Fitting a helical minibinder to a STAS/SEC14 domain

A tryptophan at the start of a helix is the landmark of this site, which lies on a STAS/SEC14 domain-containing protein from Methanosarcinaceae.

Target sequence: MMGIIQGLPDNVVGVNLSGTITGEDYDTVLIPAIKDKLKKYKKIRMLFQGSRDFSHLTLDAYLEDAKVTWHMFEFEKVAVVSDIHWMNDSVKLFRFLMPMPVKIFSNDELDKAKAWVSE

Starting minibinder, 64 residues: GEEEERKRERRRRLRYYAAYVFFPIHFALAQKENNGVDDKEAAATVTVLLIRLIKIIKEIKSIN

The two are predicted to dock like this:
């Protein structure tokens, strides 16, 4: 399940990831949010929050993720808010290859993550 | 220059492959090991992503 995080600046797309994430979550929540913001802003910022019960992405979610990757050079900053060790380790491994700064925050640091993406 | 442009293009392609292929494959394997994803679903996911990687490698070789 994917939900929009409120209380972020207009140029930021924030989503919470809980349970199983599907291609429908991408198609109906994440991708439309990104496209709508890119109509207004040349570049945007991302915040991904992994809830404690976040489990995995399905196959169709991985297929739809390619559409998000089309926009990766339009992302100025990416915050990952998560206490999930395997997810955070995966992000740490690849973040230095990304074209933008990627920072990892604990769930207790959500306010710090919101402040960082707003800088 | 030409050398600077070639370096920028290599970095752009590396970043594209890292985000489009390598990270999803790694992430799918990590989630399988940690979250009890059904073995058939996990195998299908990794297989599709590996086929995507092979197609991209073939395209790189044909260009260069």
């Amino acid at each position: 399940m994917m939900g929009i995080i409120q209380g972020l600046p207009d140029n930021v797309v924030g989503v919470n990831l809980s349970g199983t994430i599907t291609g429908e979550d991408y198609d109906t929540v994440l991708i439309p949010a990104i496209k709508d913001k890119l109509k207004k802003y040349k570049k945007i910022r991302m915040l991904f929050q992994g809830s404690r019960d976040f489990s995995h992405l399905t196959l169709d979610a991985y297929l739809e993720d390619a559409k998000v990757t089309w926009h990766m050079f339009e992302f100025e900053k990416v915050a990952v808010v998560s206490d999930i060790h395997w997810m955070n380790d995966s992000v740490k491994l690849f973040r230095f290859l990304m074209p933008m700064p990627v920072k990892i925050f604990s769930n207790d640091e959500l306010d710090k993550a919101k402040a960082w993406v707003s800088e | 220059g030409e050398e600077e442009e070639r370096k920028r293009e290599r970095r752009r392609r590396l970043r594209y492959y890292a985000a489009y292929v390598f990270f999803p494959i790694h992430f799918a394997l990590a989630q399988k090991e940690n979250n009890g994803v059904d073995d058939k679903e996990a195998a299908a996911t990794v297989t599709v992503l590996l086929i995507r990687l092979i197609k991209i490698i073939k395209e790189i070789k044909s260009i260069n």

All structures here are computer models, and every effect on binding is predicted from them, not measured. Each step makes one or two substitutions in the template, the best design so far, and is judged against it.

1. V37L+E41S changes a loop valine and a glutamate in the binder's second helix. Neither has assignable contacts, because the starting design cannot be placed reliably on the target. The pair is predicted to be neutral. The variant's placement is also uncertain, and the starting design remains the template.

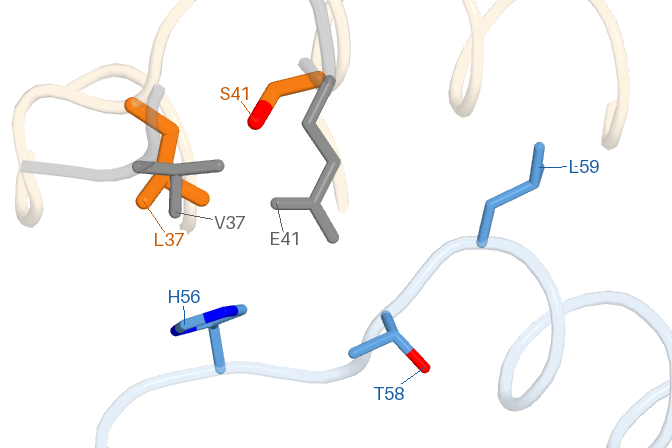
V37L+E41S near target His56, Thr58 and Leu59, with old side chains in gray, new ones in orange and target residues in blue. Throughout, dashed lines are the polar contacts of just the one model drawn; the description keeps to bonds found in a majority of the models.

2. Y16H+Y17K replaces two tyrosines in the binder's first helix, again without known partners. The variant outperforms the template in silico and takes its place. A defined pose emerges: binder His16 rests against target Met72, Phe73 and Pro99, and binder Lys17 against target Thr69 and Met72. A smaller ring and a flexible chain may fit this surface better than two bulky rings, though their contributions cannot be separated.

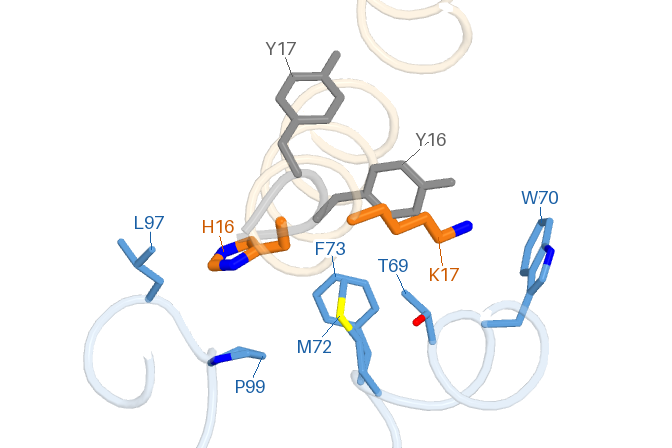
Y16H+Y17K with target Thr69, Met72, Phe73, Leu97 and Pro99.

3. F22L+N35V alters binder Phe22, which touches target Phe94, and binder Asn35, which touches target Ser55 and Trp86 and hydrogen-bonds to the serine's backbone. Predicted binding is stronger, and both substitutions are carried forward. Leu22 keeps the phenylalanine contact. Val35 gives up the hydrogen bond but adds target His56, while binder Ala30 reaches target Trp86. Better nonpolar packing around the tryptophan may outweigh the contacts lost elsewhere, but either substitution could be responsible.

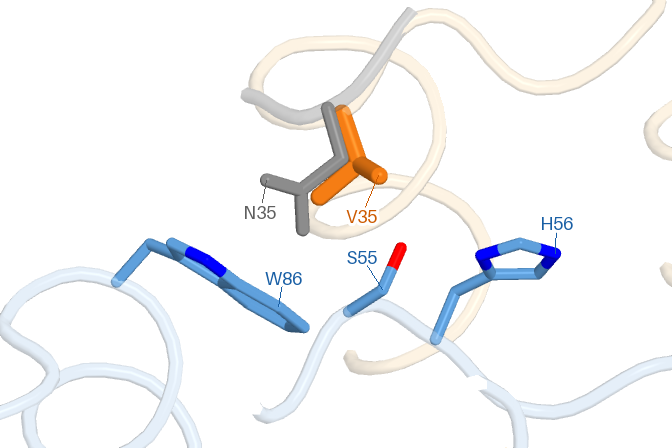
N35V with target Ser55, His56 and Trp86.

4. H26L+E41Q changes two hydrogen-bonding residues. Binder His26 bonds to target Ser90 and lies against Leu93 and Phe94 of the same helix; binder Glu41 bonds to the backbone of target Leu59. The result is a predicted loss. Leu26 only grazes the serine, and Gln41 touches the target leucine without bonding to it. The missing hydrogen bonds and the reduced packing at position 26 are plausible causes.

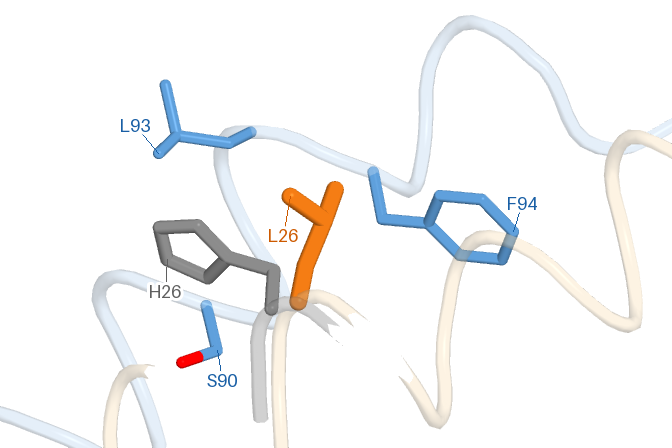
H26L with target Ser90, Leu93 and Phe94.

5. Y20P+L49W replaces binder Tyr20, which sits among target Thr69, Met72 and Met98, and binder Leu49, which touches target Tyr62. Predicted binding is far weaker, and the variant has no dependable pose. Proline lacks both the tyrosine's broad ring and a backbone NH, so it may spoil the packing and distort the helix. The large tryptophan could also crowd the interface.

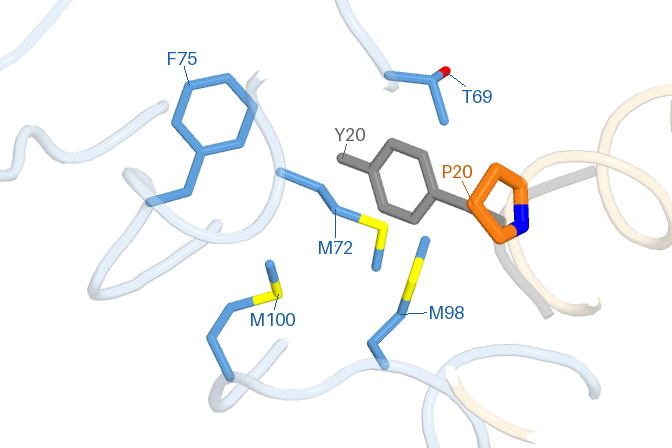
Y20P with target Thr69, Met72, Phe75 and Met98.

6. Q31Y+V37S acts near the binder's loop. Binder Gln31 nestles among target His56, Leu57, Tyr62 and Trp86, hydrogen-bonding to the leucine's backbone and to the tyrosine; binder Val37 touches the same histidine. This pair is predicted to be strongly deleterious, leaving the binder's position unresolved. A rigid ring probably cannot reproduce the glutamine's bonding geometry, although losing the valine may also matter.

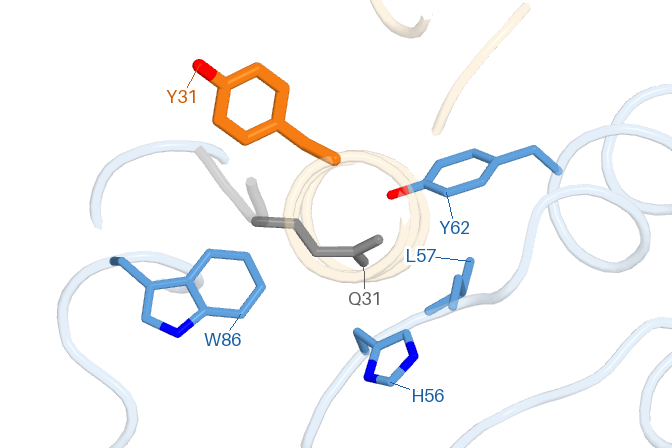
Q31Y laid onto the template's pose, with target His56, Leu57, Tyr62 and Trp86.

7. L22D+A28G changes binder Leu22, next to target Phe94, and binder Ala28, next to target Tyr62. A large predicted loss follows, with no trustworthy pose to inspect. Aspartate and glycine both form helices poorly, and each replaces a nonpolar side chain facing an aromatic ring, so either could do the damage.

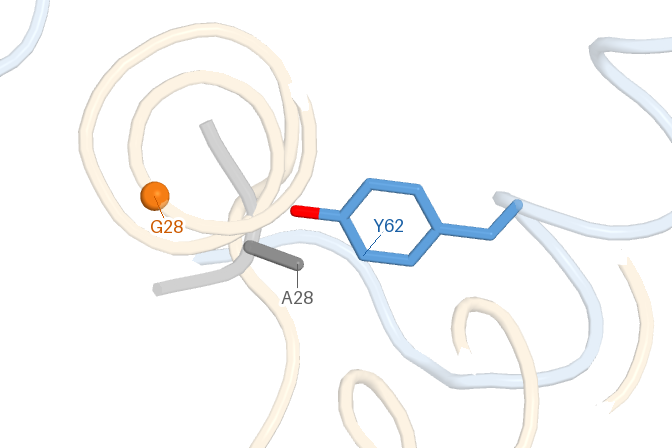
A28G laid onto the template's pose, with target Tyr62.

8. L22H+F23W replaces binder Leu22, which touches target Phe94, and binder Phe23, which fits against target Ser90, Val91 and Phe94. The variant underperforms badly in silico, and no clear binding mode survives. Tryptophan may be too large for the space the phenylalanine fills, but an effect of the histidine cannot be excluded.

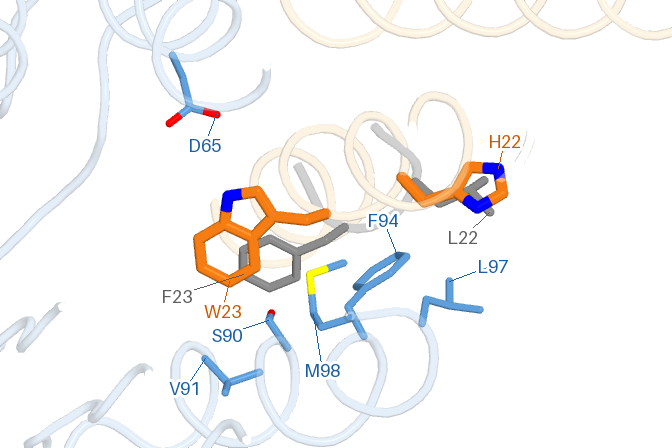
L22H+F23W with target Ser90, Val91, Phe94, Leu97 and Met98.

9. E41Y, a single substitution, removes the binder glutamate that touches target Leu59 and hydrogen-bonds to its backbone. Predicted binding is weaker. Yet Tyr41 keeps both interactions and adds target Thr58, so the contacts do not explain the loss. Touching more of the target does not guarantee a better design.

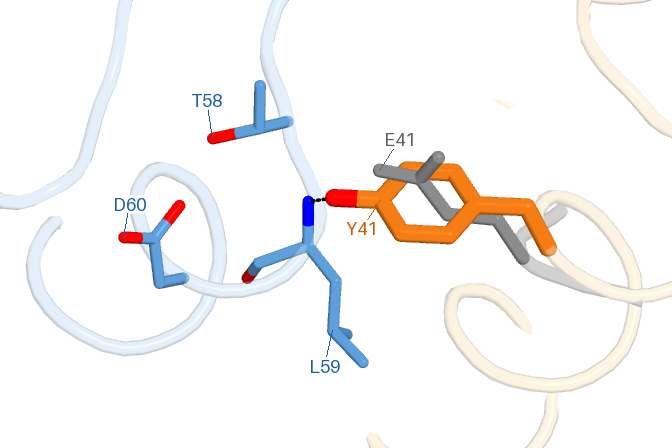
E41Y with target Thr58, Leu59 and Asp60.

10. P24K replaces a proline in the binder's first helix that touches target Tyr62. The predicted gain is large, and this variant becomes the template. Lys24 still lies against the tyrosine and forms a salt bridge with target Asp65, which also gains a hydrogen bond from binder Tyr20. Lysine seems well suited here, offering a hydrocarbon stem to the ring and a positive tip to the carboxylate. Removing a mid-helix proline may help as well.

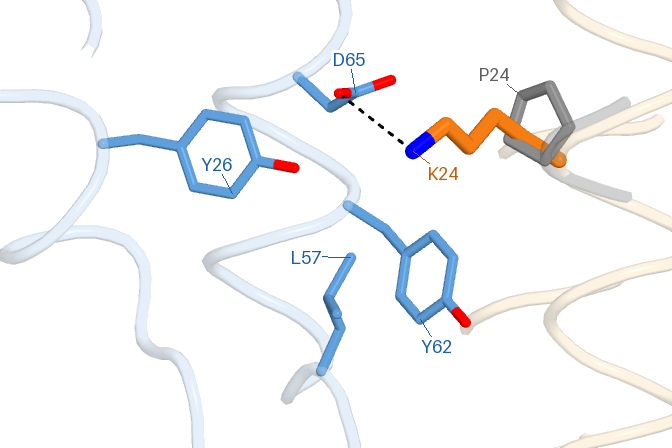
P24K with target Tyr26, Leu57, Tyr62 and Asp65.

11. K24Q+V35W exchanges that salt-bridging lysine together with binder Val35, which contacts target Ser55, His56 and Trp86. The variant underperforms the template by a wide margin in silico. Gln24 hydrogen-bonds to target Asp65 but cannot pair with its charge, and Trp35 retains only the serine contact. The lost salt bridge, poorer loop packing or both are likely to blame.

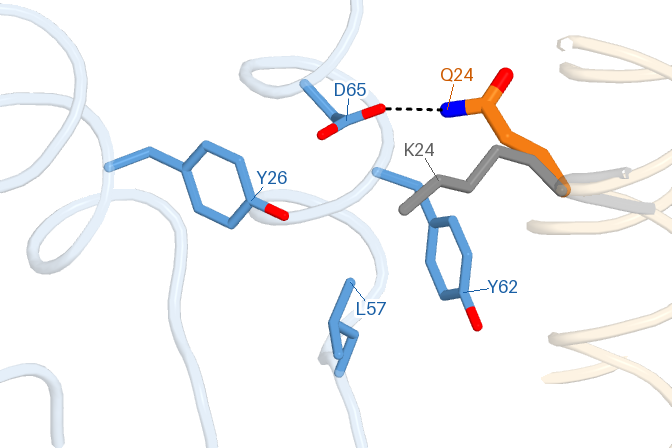
K24Q with target Tyr26, Leu57, Tyr62 and Asp65.

12. L22K puts a charge where binder Leu22 meets target Phe94. The substitution is predicted to be neutral, and the template is unchanged. Lys22 keeps the contact, presumably through its hydrocarbon stem while the amino group stays in water. This suggests a partly exposed position at the rim of the interface.

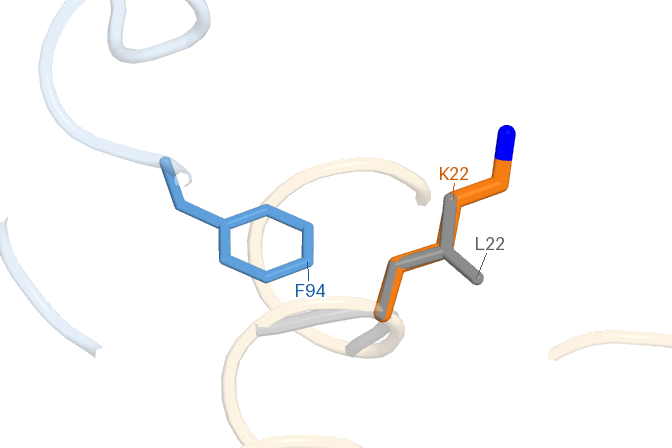
L22K with target Phe94.

13. L22I+N34V places branched side chains at binder Leu22, beside target Phe94, and binder Asn34, beside target Trp86. Predicted binding is about the same, and neither is kept. Ile22 leaves the phenylalanine and only brushes target Leu93, while Val34 stays on the tryptophan. Binder Tyr20 now reaches target Phe94, which may compensate.

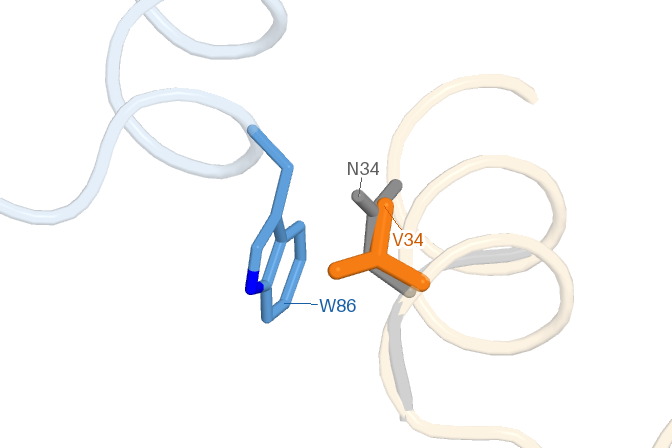
N34V with target Trp86.

14. K17H+Q31W changes binder Lys17, which lies on target Thr69 and Phe73, and binder Gln31, with its hydrogen bonds to target Leu57 and Tyr62. The outcome is a large predicted loss. His17 keeps the lysine's partners, whereas Trp31 loses both bonds and touches only target His56 and Trp86. The contacts point to position 31, though the pair does not prove it.

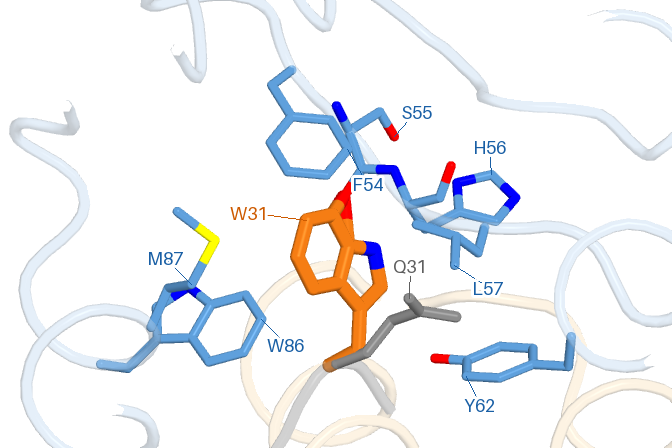
Q31W with target His56, Leu57, Tyr62 and Trp86.

15. L22Y+F23M alters the two neighboring binder residues that share target Phe94; the second also touches target Ser90 and Val91. The variant ties with the template in silico and is not adopted. Both new side chains contact the target phenylalanine, and although Met23 loses the other partners, binder Phe27 picks up the serine. A flexible hydrophobic chain appears able to stand in for the ring, at least in this pairing.

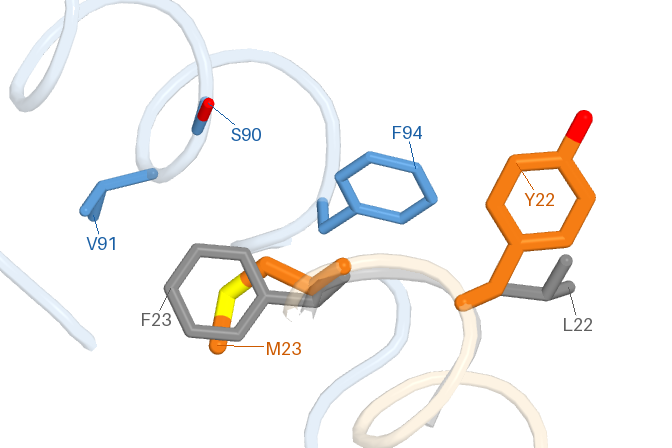
L22Y+F23M with target Ser90, Val91 and Phe94.

16. N34V+V35N swaps adjacent binder residues that both touch target Trp86, the valine also meeting target Ser55 and His56. There is no appreciable predicted gain or loss, so the template stays. Val34 holds the tryptophan contact, while Asn35 touches only the serine and restores the hydrogen bond to its backbone. Polar bonding and nonpolar packing may be roughly interchangeable here, another reason not to credit step 3 to N35V alone.

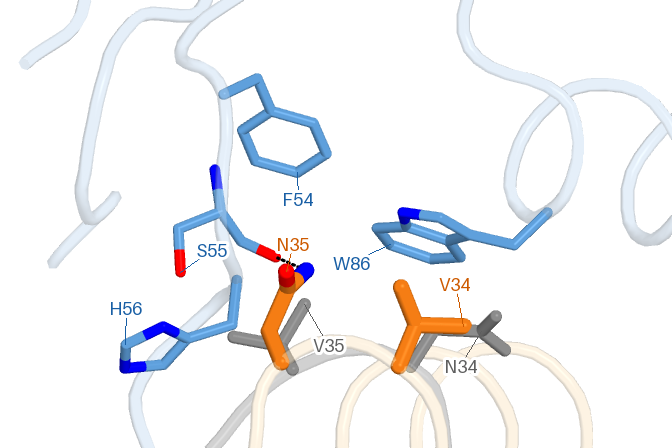
N34V+V35N with target Phe54, Ser55, His56 and Trp86.

17. H16Y restores a starting residue in place of binder His16, which now touches target Phe73 and Pro99 and hydrogen-bonds to the backbone of target Leu97. Predicted binding is essentially unchanged, and histidine is retained. Tyr16 loses the bond but adds target Met98, apparently an even trade. This hints that Y17K mattered more in step 2, although the template has changed since then.

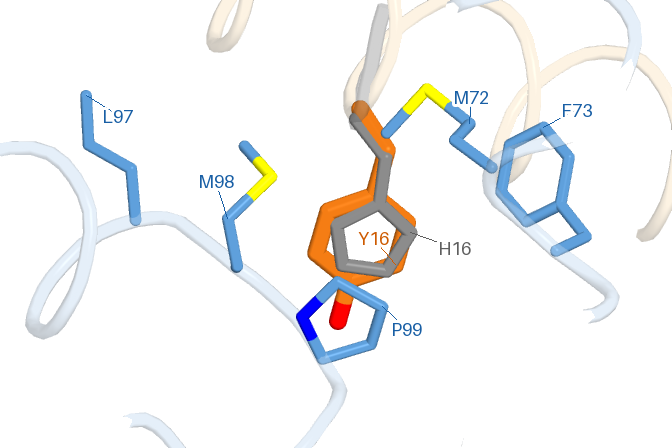
H16Y with target Phe73, Leu97, Met98 and Pro99.

18. Q31F changes only the binder glutamine that hydrogen-bonds to target Tyr62 and the target's Leu57 backbone. It is predicted to be strongly deleterious. Phe31 lies along the target loop from Phe54 to Leu57 and against target Trp86, but makes neither bond. The ring probably leaves these polar groups without a partner and crowds the site, in keeping with the losses when tyrosine or tryptophan occupies this position.

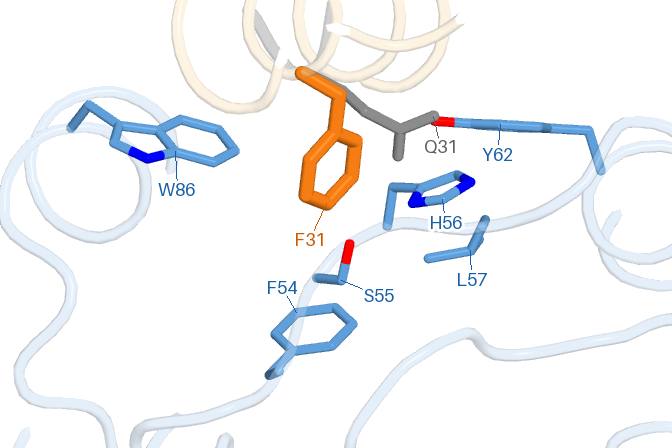
Q31F with target Phe54, Ser55, His56, Leu57, Tyr62 and Trp86.

19. Y20K+F23D puts charges in place of two binder rings. Tyr20 hydrogen-bonds to target Asp65 and contacts target Val68, Thr69, Met72 and Met98; Phe23 covers target Ser90, Val91 and Phe94. Predicted binding is far weaker, and the binder no longer settles into a credible pose. Burying charges against these largely nonpolar surfaces is probably costly, though the share of each substitution is unknown.

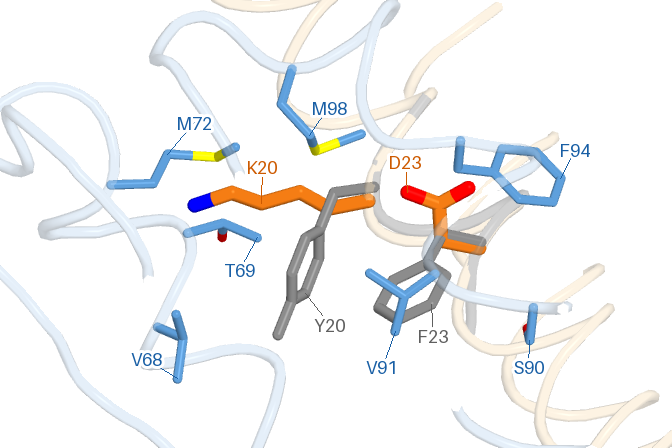
Y20K+F23D laid onto the template's pose, with target Val68, Thr69, Met72, Ser90, Val91, Phe94 and Met98.

The best design overall is the template from step 10, carrying Y16H+Y17K+F22L+P24K+N35V. It far outperforms the starting design in silico, and its interface is predicted with confidence.

Final sequence: GEEEERKRERRRRLRHKAAYVLFKIHFALAQKENVGVDDKEAAATVTVLLIRLIKIIKEIKSIN

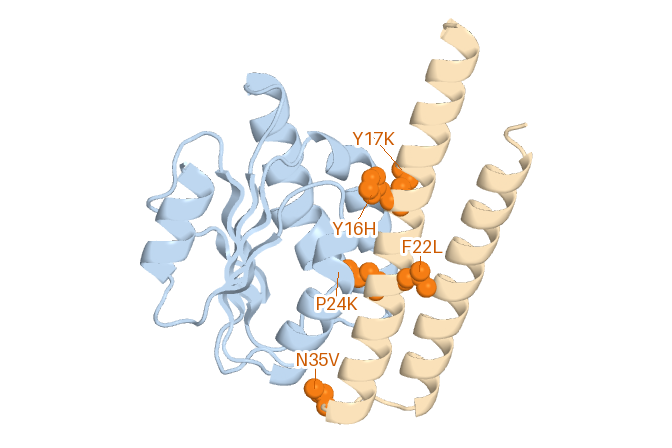
The final complex, with the target in pale blue, the binder in pale orange and side chains that differ from the start as orange spheres.

For this target, the predictions favor one main helix that combines hydrophobic packing with well-placed polar groups. The clearest preferences, each supported by a single substitution, are glutamine at binder position 31, bonding to target Tyr62 and the target's Leu57 backbone, and lysine at 24, pairing with target Asp65. Paired substitutions suggest keeping tyrosine at 20, phenylalanine or methionine at 23 against target Phe94, and histidine at 26 for target Ser90. Binder Phe27 contacts target Phe54, Tyr62, Trp86 and Met87 in the final model, but its importance is untested. On the second helix, glutamate is favored over tyrosine at 41.

Binder positions 16, 22, 34 and 35 appear more forgiving, each accepting both a polar and a more hydrophobic option. The predictions disfavor aromatic rings at 31 and, on the weaker evidence of pairs, charges at 20 and 23, tryptophan at 23 or 35, and poor helix formers such as proline, glycine and aspartate along the binding helix.